The target is the sugar transporter SWEET1 from Bugula neritina.

Target sequence: MEDGEYTLLDYVSSVAAFSSILYYATGWPLVWRVTKRRDTGIISTFPYVALLTNCTVWTLYGKLADNFVLKLVNFVGASHQIVYILVLYYYSKSKRLFNMQLLYSVMFIAGIFSYSYLT

Starting binder sequence: MKKKKKKKKNKKKKKKKKIKKRKKIYIYMIFQKLMLIPSHLRYLNGGISPIDFDIAHLIQFISSLIMMSL

Backbone model:
């Protein structure tokens, strides 16, 4: 019974890690197309900023909950989003909305880290 | 003797609760990523509106925070 439960937990965590890494990797066509065209086109920056914010918060959660898989996968996810954001920022024609999104993301992350420190 | 038996029972209960919560988080991650993979690829190919994709990620962000608080 207990061995079966640990095996299921390992299996589910492995599938979760694999599916997450696969999803993060789907952004590489973005890098290729934006770099080749030297233009962001119709691609919005919001999904990547939101994912960066989310992955950063989940990395902190994984560290505090002593969950290595959760911590590692979300750290990798945050790293991927940073790469995509840098590419989008470099080739973006209008940076005003993008700068506001980044500012709000940083403020949210700082708030979460401050709350974590105080509790 | 009775105190030791109760302590062992409580420790086992805490461990089982922790495993159950981790399993729920992993299942949530799997569902989230399985839905997002085809959506992201369609978005890059122009099959989904930028506004619709933005809204989907806002919903995902909020649901992620709710899952974390559970």
């Amino acid at each position: 019974m207990e061995d079966g439960e640990y095996t299921l937990l390992d299996y589910v965590s492995s599938v979760a890690a694999f599916s997450s890494i696969l999803y993060y990797a789907t952004g590489w066509p973005l890098v290729w197309r934006v770099t080749k065209r030297r233009d962001t086109g119709i691609i919005s920056t919001f999904p990547y900023v939101a994912l960066l914010t989310n992955c950063t918060v989940w990395t902190l959660y994984g560290k505090l909950a002593d969950n290595f898989v959760l911590k590692l996968v979300n750290f990798v996810g945050a790293s991927h989003q940073i790469v995509y954001i840098l590419v989008l920022y470099y080739y973006s024609k209008s940076k005003r909305l993008f700068n506001m999104q980044l500012l709000y993301s940083v403020m949210f992350i700082a708030g979460i880290f401050s709350y974590s420190y105080l509790t | 003797m009775k105190k030791k038996k109760k302590k062992k029972k409580n420790k086992k209960k805490k461990k089982k609760k922790k495993i159950k919560k981790r399993k729920k988080i992993y299942i949530y991650m799997i569902f989230q990523k399985l839905m997002l993979i085809p959506s992201h690829l369609r978005y890059l190919n122009g099959g989904i509106s930028p506004i619709d994709f933005d809204i989907a990620h806002l919903i995902q962000f909020i649901s992620s925070l709710i899952m974390m608080s559970l």

Every structure and every effect on binding described here came from computation, not from experiment.

The first design carried K13E, R22D and I37F, all in the binder's first helix. K13 had no lasting contact, R22 hydrogen-bonded to the backbone of target A65 and D66, and I37 lay against target L22 and Y23. Predicted binding was greatly reduced. D22 bonded to target N67 and F37 additionally reached T26, but nearby binder residues H40, L41 and Y43 lost contacts, perhaps through a local shift. The starting sequence remained the parent, the best design so far.

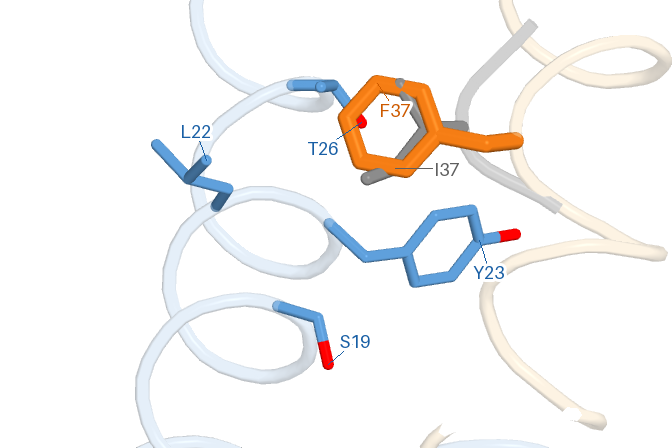
I37F near target L22, Y23 and T26, with the old side chain gray, the new one orange and target residues blue. Throughout, dashed lines are the polar contacts of just the one model drawn; the text goes by what most predictions agree on, which may be fewer bonds.

Next came Y28F and M29F. Y28 had no steady partner, while M29 touched target A16 and L70. Predicted affinity increased, and this design became the parent. F29 sat against target W58, L70 and N74, F28 grazed W58, and the binder's S64 and M67 also settled against that tryptophan. Aromatic rings probably filled the space between the helices better.

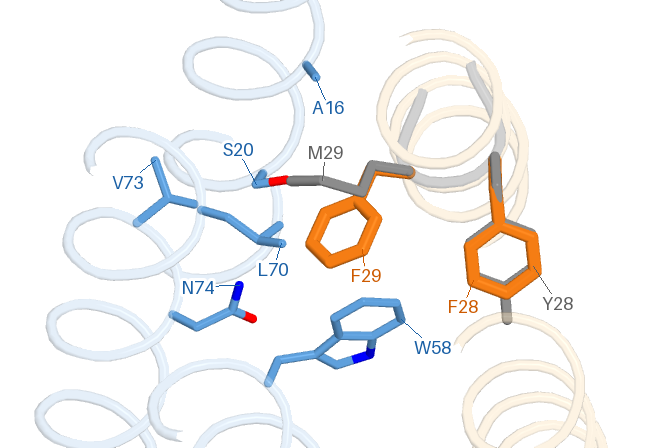
Y28F and M29F near target A16, W58, L70 and N74.

F29I, K33Q and I37L changed that new ring, a lysine lying along target S19, S20, Y23 and Y24, and the isoleucine beside target L22 and Y23. Predicted affinity fell sharply. I29 reached only target A16 and Q33 lost Y24, although L37 added T26. Shorter side chains at 29 and 33 may have left gaps.

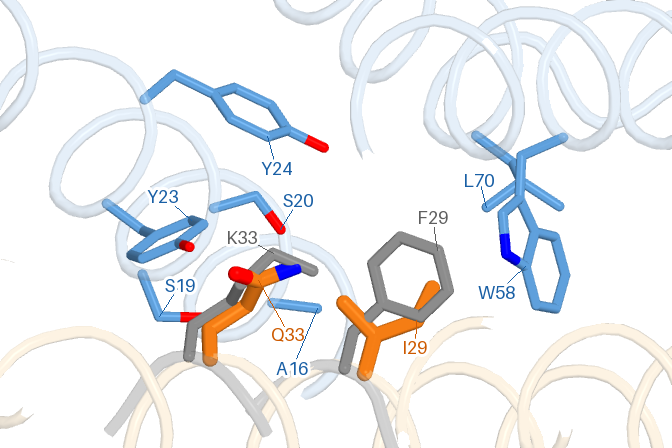
F29I and K33Q near target A16, S20, Y24 and W58.

Another design combined K23L, L41K and Y43F. K23 had touched target L8 and L41 target T26, while Y43 met target I43 and bonded to the S44 backbone. The edits were expected to reduce affinity greatly. L23 shifted to target V12, K41 found no partner, and F43, lacking a hydroxyl, kept only I43. The lost contact and bond were plausible causes.

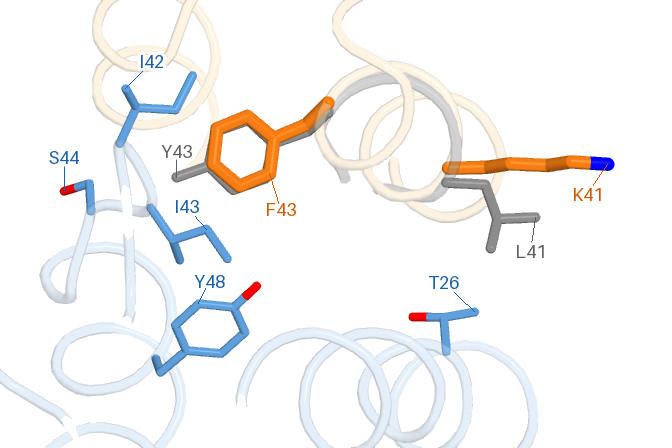
L41K and Y43F near target T26, I43 and S44.

R22K, I30W and D54E followed. R22 bonded to the target backbone, I30 rested on target V15 and A16, and D54, in the second helix, bonded to target S44 beside F46. Predicted binding was much reduced, and the binder could not be placed reliably. Tryptophan may have been too bulky against the target helix, or glutamate too long for the serine.

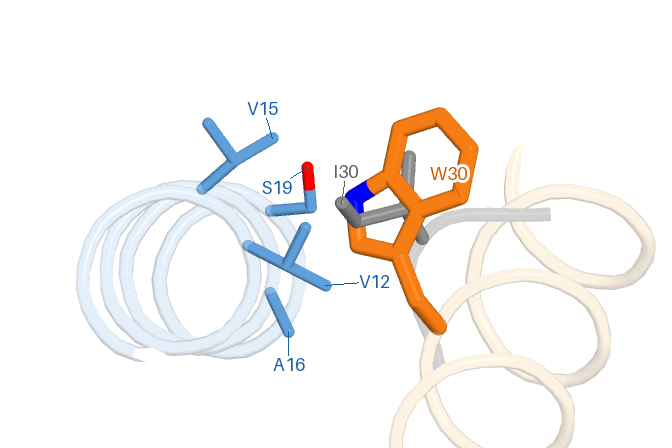
I30W near target V12, V15 and A16.

Y43F was then paired with L44E and L58M. Besides the contacts of Y43, this involved those of L44 with target L30, I43 and R33, and of L58 with target F46. Predicted affinity decreased steeply, with no trustworthy binding arrangement to inspect. Y43F had now appeared in two setbacks, suggesting a role for the hydroxyl without proving it.

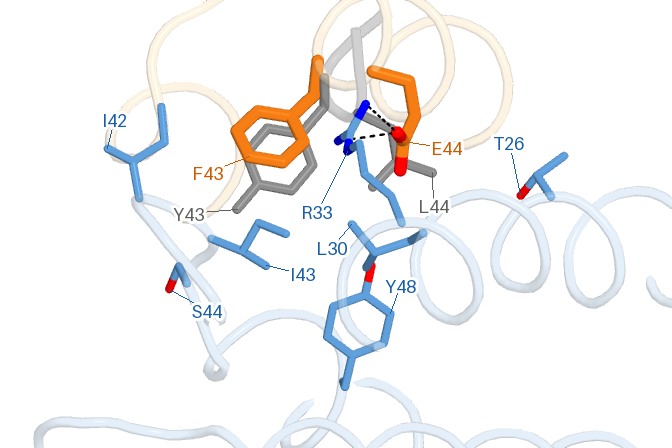
Y43F and L44E near target L30, R33, I43 and S44.

I37R, D54N and S64T altered the contact with target L22 and Y23, the bond to target S44, and a serine bonded to target N54 and W58. A large drop in predicted affinity followed, and the complex was too uncertain to interpret. Arginine brought charge to a nonpolar patch, while the other edits could have disturbed closely fitted hydrogen bonds.

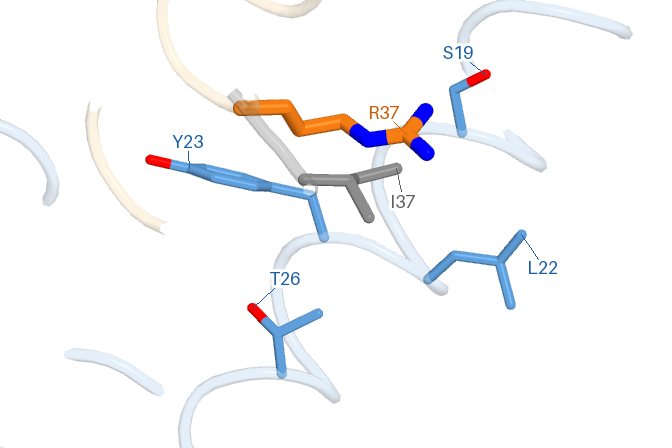
I37R near target L22, Y23 and T26.

I37F and L44E returned together with G47E. I37 lay beside target L22 and Y23, L44 met target L30, I43 and R33, and G47, in the connecting loop, had no steady contact. Predicted binding was improved, making this the new parent. F37 kept both neighbors, E44 formed a salt bridge with target R33, and E47 stayed free. Binder K33 gained a bond to target S20, though H40 lost its hydrogen bonds. The charge pair may have helped, but both returning edits had fared poorly in other company.

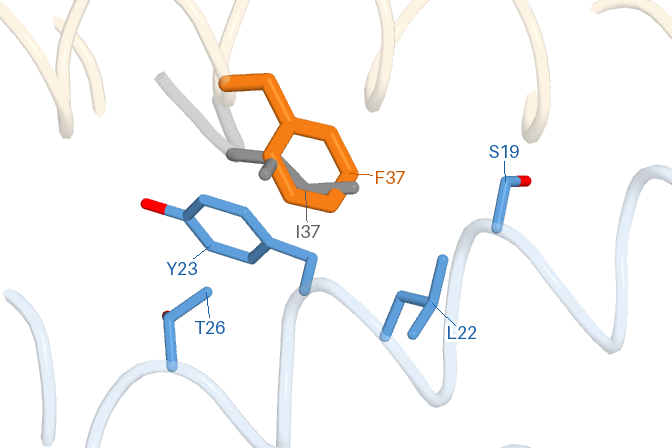
I37F near target S19, L22 and Y23.

In the design with K7G, K21R and K33A, K7 had been free, K21 bonded to target Y61, and K33 spanned target S19, S20, Y23 and Y24. Predicted affinity decreased. G7 made no contact and R21 preserved its bond, but A33 touched only target S19. Losing the lysine's long chain and polar tip was the likeliest cause.

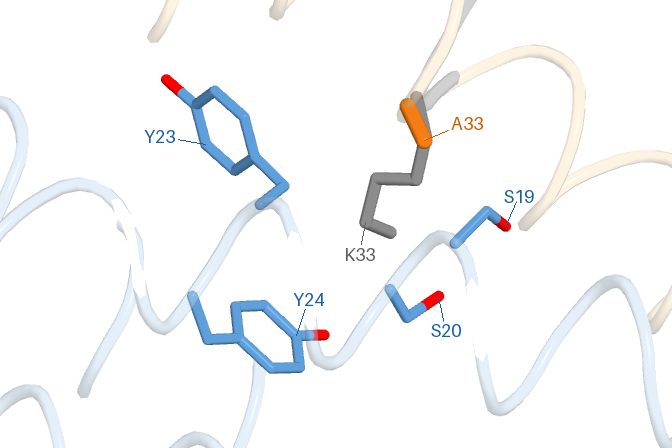
K33A near target S19, S20, Y23 and Y24.

D54I and H57Y replaced the aspartate bonded to target S44 and a histidine that bonded to target Y23 while touching P47 and L51. Predicted binding was severely reduced, and no dependable placement emerged. An isoleucine side chain cannot hydrogen-bond, and tyrosine may have overfilled the histidine's space.

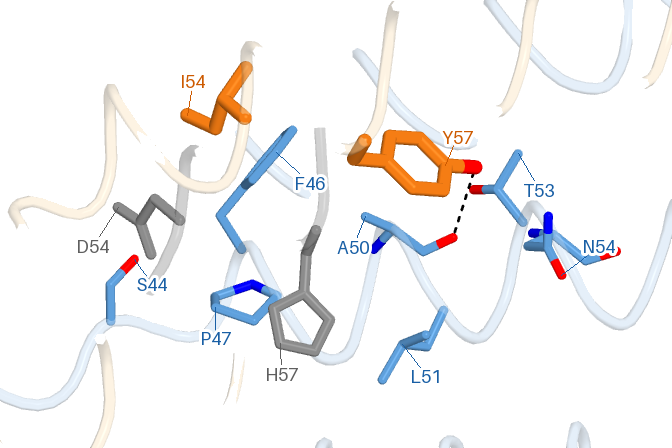
D54I and H57Y near target S44, F46, P47 and L51.

F28V and L58I edited residues touching target W58 and F46, respectively. Predicted binding was essentially unchanged, so the parent was kept. V28 no longer reached the tryptophan, while I58 still met target F46. The ring at 28 therefore seemed dispensable, pointing to F29 as the more important of the earlier pair.

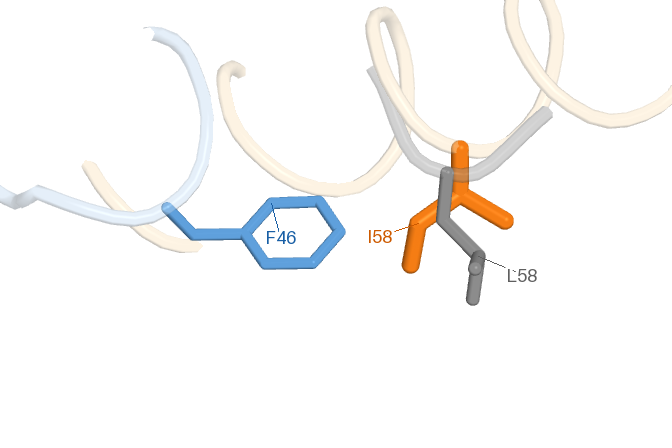
L58I beside target F46.

R22D was tried again, with S63A and L70Q. R22 bonded to the backbone of target A65 and D66, whereas the binder's S63 and L70 had no lasting partners. The combination was expected to enhance affinity and became the parent. D22 bonded to target N67, binder K18 took over the backbone bonds, and A63 and Q70 stayed free. Sharing this loop between two residues may have helped, although a similar rearrangement had not rescued the first design.

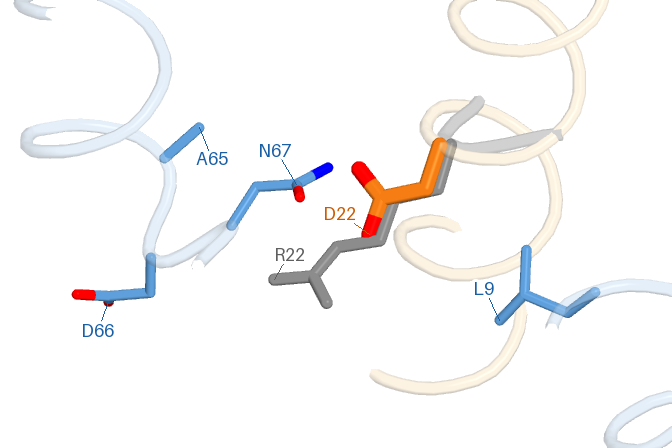
R22D near target A65, D66 and N67.

F28I, I30V and K33F changed the residues facing target W58, target V15 and A16, and the target stretch around S20. Predicted affinity decreased greatly, leaving the binder's position uncertain. Since valine had been tolerated at 28, suspicion fell on the shortened residue 30 or on F33, which could not bond to the serine.

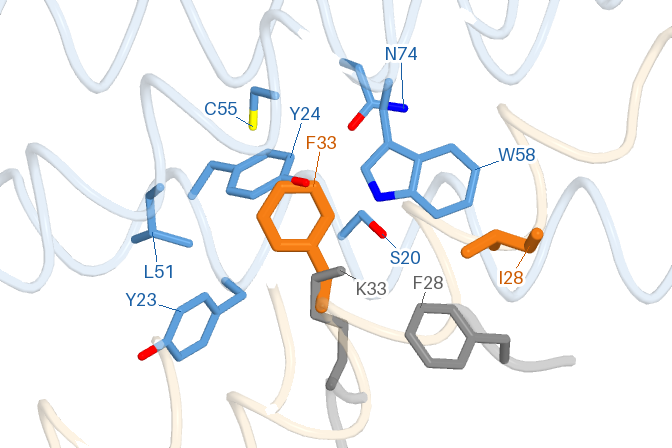
F28I and K33F, overlaid on the parent's pose, near target S20, Y23, Y24 and W58.

With I27L and F53Y, the starting points were an unengaged isoleucine and a ring against target P47. Predicted affinity stayed about the same, and neither edit was retained. L27 reached target V12, and Y53 kept P47 while bonding to Y23. These added contacts brought no evident gain.

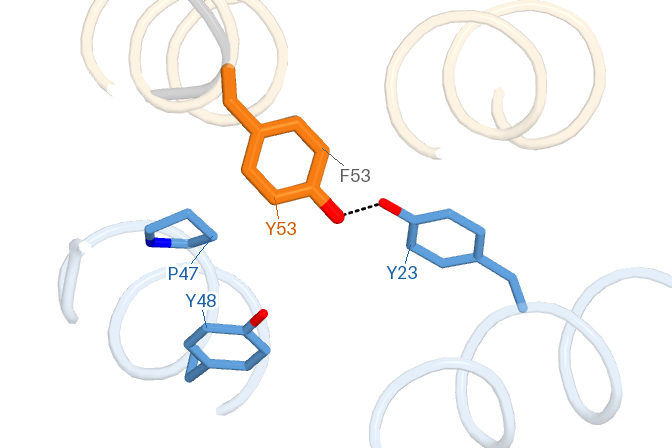
F53Y near target Y23, P47 and Y48.

F37L and S64K replaced the ring against target L22 and Y23 and the serine bonded to target N54 and W58. Predicted binding was strongly reduced. L37 only brushed target Y23, and K64 touched the serine's former partners without bonding to them. That site probably suited a small hydroxyl better than a long, charged chain.

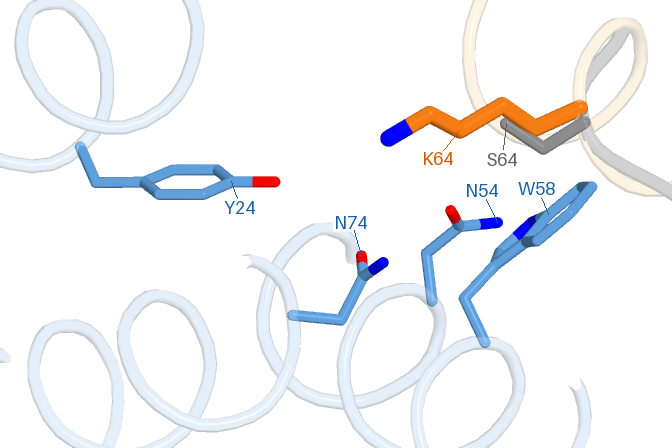
S64K near target N54, W58 and N74.

F29K and H57N edited the ring against target W58, L70 and N74 and the histidine by target Y23, P47 and L51. They were expected to reduce affinity substantially, and the modelled complex was unreliable. Lysine would put charge in a largely nonpolar site, and asparagine would lack the histidine's ring surface.

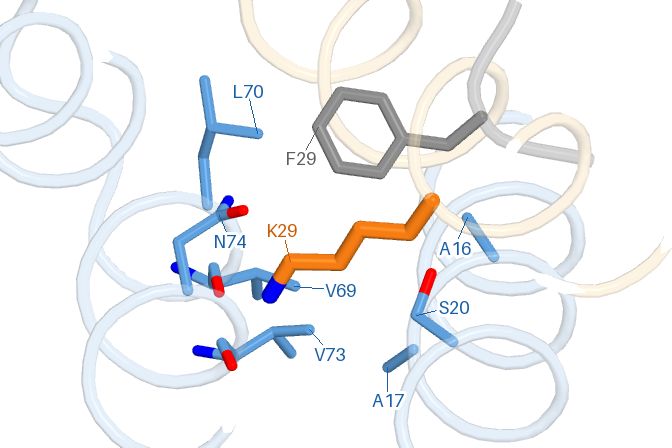
F29K, overlaid on the parent's pose, near target A16, L70 and N74.

K9L, K33A and F53Y involved a free lysine, the lysine bonded to target S20, and the ring on target P47. Predicted affinity dropped a long way. L9 stayed free, Y53 kept its contact, and A33 again reached only target S19. As F53Y had been tolerated, the truncation at 33 was the leading suspect.

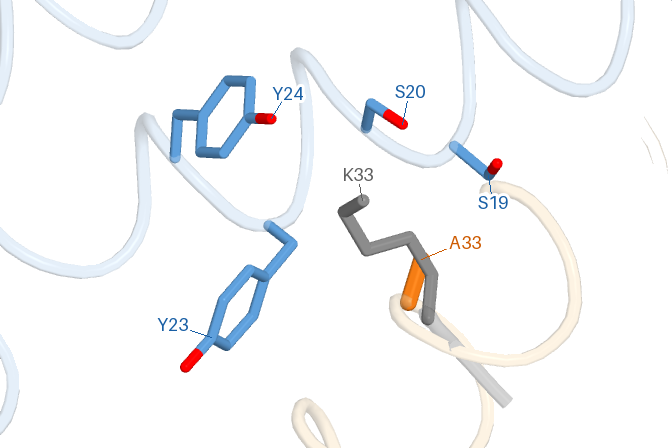
K33A beside target S19, S20, Y23 and Y24.

F53Y, at the target P47 contact, was also combined with Q60N, at a glutamine with no steady partner. There was little change in predicted binding, and the parent stood. Y53 bonded to target Y23 and N60 grazed target N54, while binder K21 lost its bond to target Y61. Small gains and losses may have canceled.

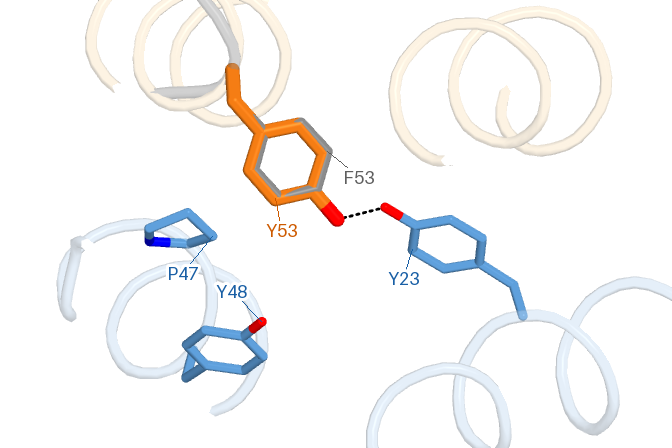
F53Y beside target Y23, P47 and Y48.

K12R, K33Y and Y43V changed a lysine just reaching target E2, the lysine along target S19, S20, Y23 and Y24, and a tyrosine now only brushing target I43 and S44. Predicted binding was greatly reduced. R12 had no partner, V43 touched target I43, and Y33 retained only target Y23. A rigid ring apparently could not follow the lysine's path.

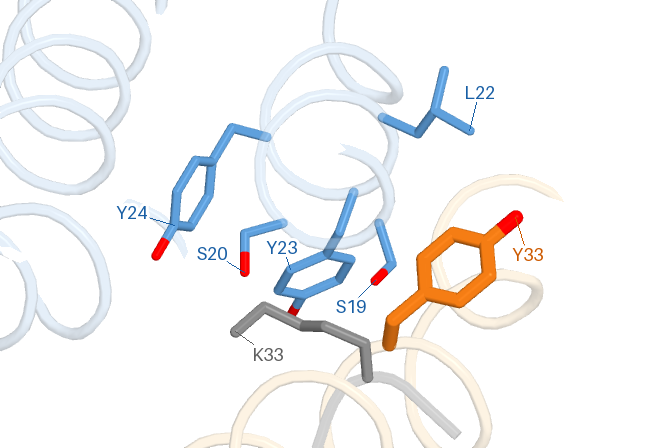
K33Y near target S19, S20, Y23 and Y24.

The best design overall was the parent carrying R22D, Y28F, M29F, I37F, L44E, G47E, S63A and L70Q. Its predicted affinity was far above that of the start, and its interface was modelled with confidence.

Final binder sequence: MKKKKKKKKNKKKKKKKKIKKDKKIYIFFIFQKLMLFPSHLRYENGEISPIDFDIAHLIQFIASLIMMSQ

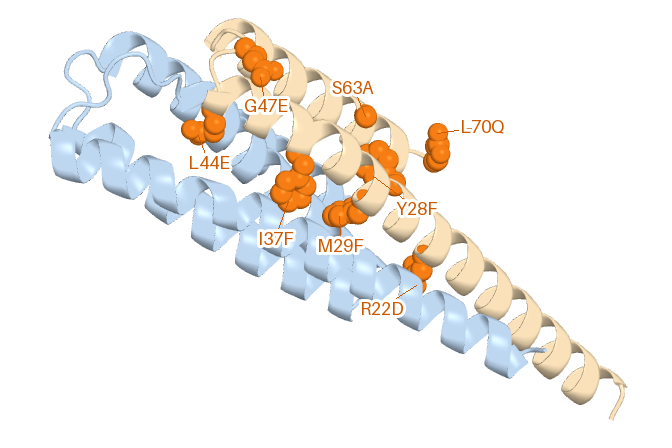
The final complex, with the target pale blue, the binder pale orange and the changed side chains as orange spheres.

The predictions favored a binder with close nonpolar contacts and well-placed polar groups. In the first helix, that meant phenylalanine at 29 against target W58, L70 and N74, isoleucine at 30 against V15 and A16, and a hydrophobic residue at 37 against L22 and Y23. Position 33 called for lysine's reach along target S19, S20, Y23 and Y24, since every design replacing it lost predicted affinity. K18 and D22 suited the target loop at D66 and N67, and E44 complemented target R33.

In the second helix, the predictions favored keeping D54 for target S44, H57 for target Y23, and the small S64 for target N54 and W58. F61, L65 and M68 supplied nonpolar contacts but were never varied, while positions 28, 53 and 58 tolerated some substitution. The changes to avoid were positive charge at 29, 37 or 64, a short or aromatic residue at 33, bulk at 30, and disruption of the second helix's hydrogen bonds. Because edits always came in groups, each of these preferences remained an inference.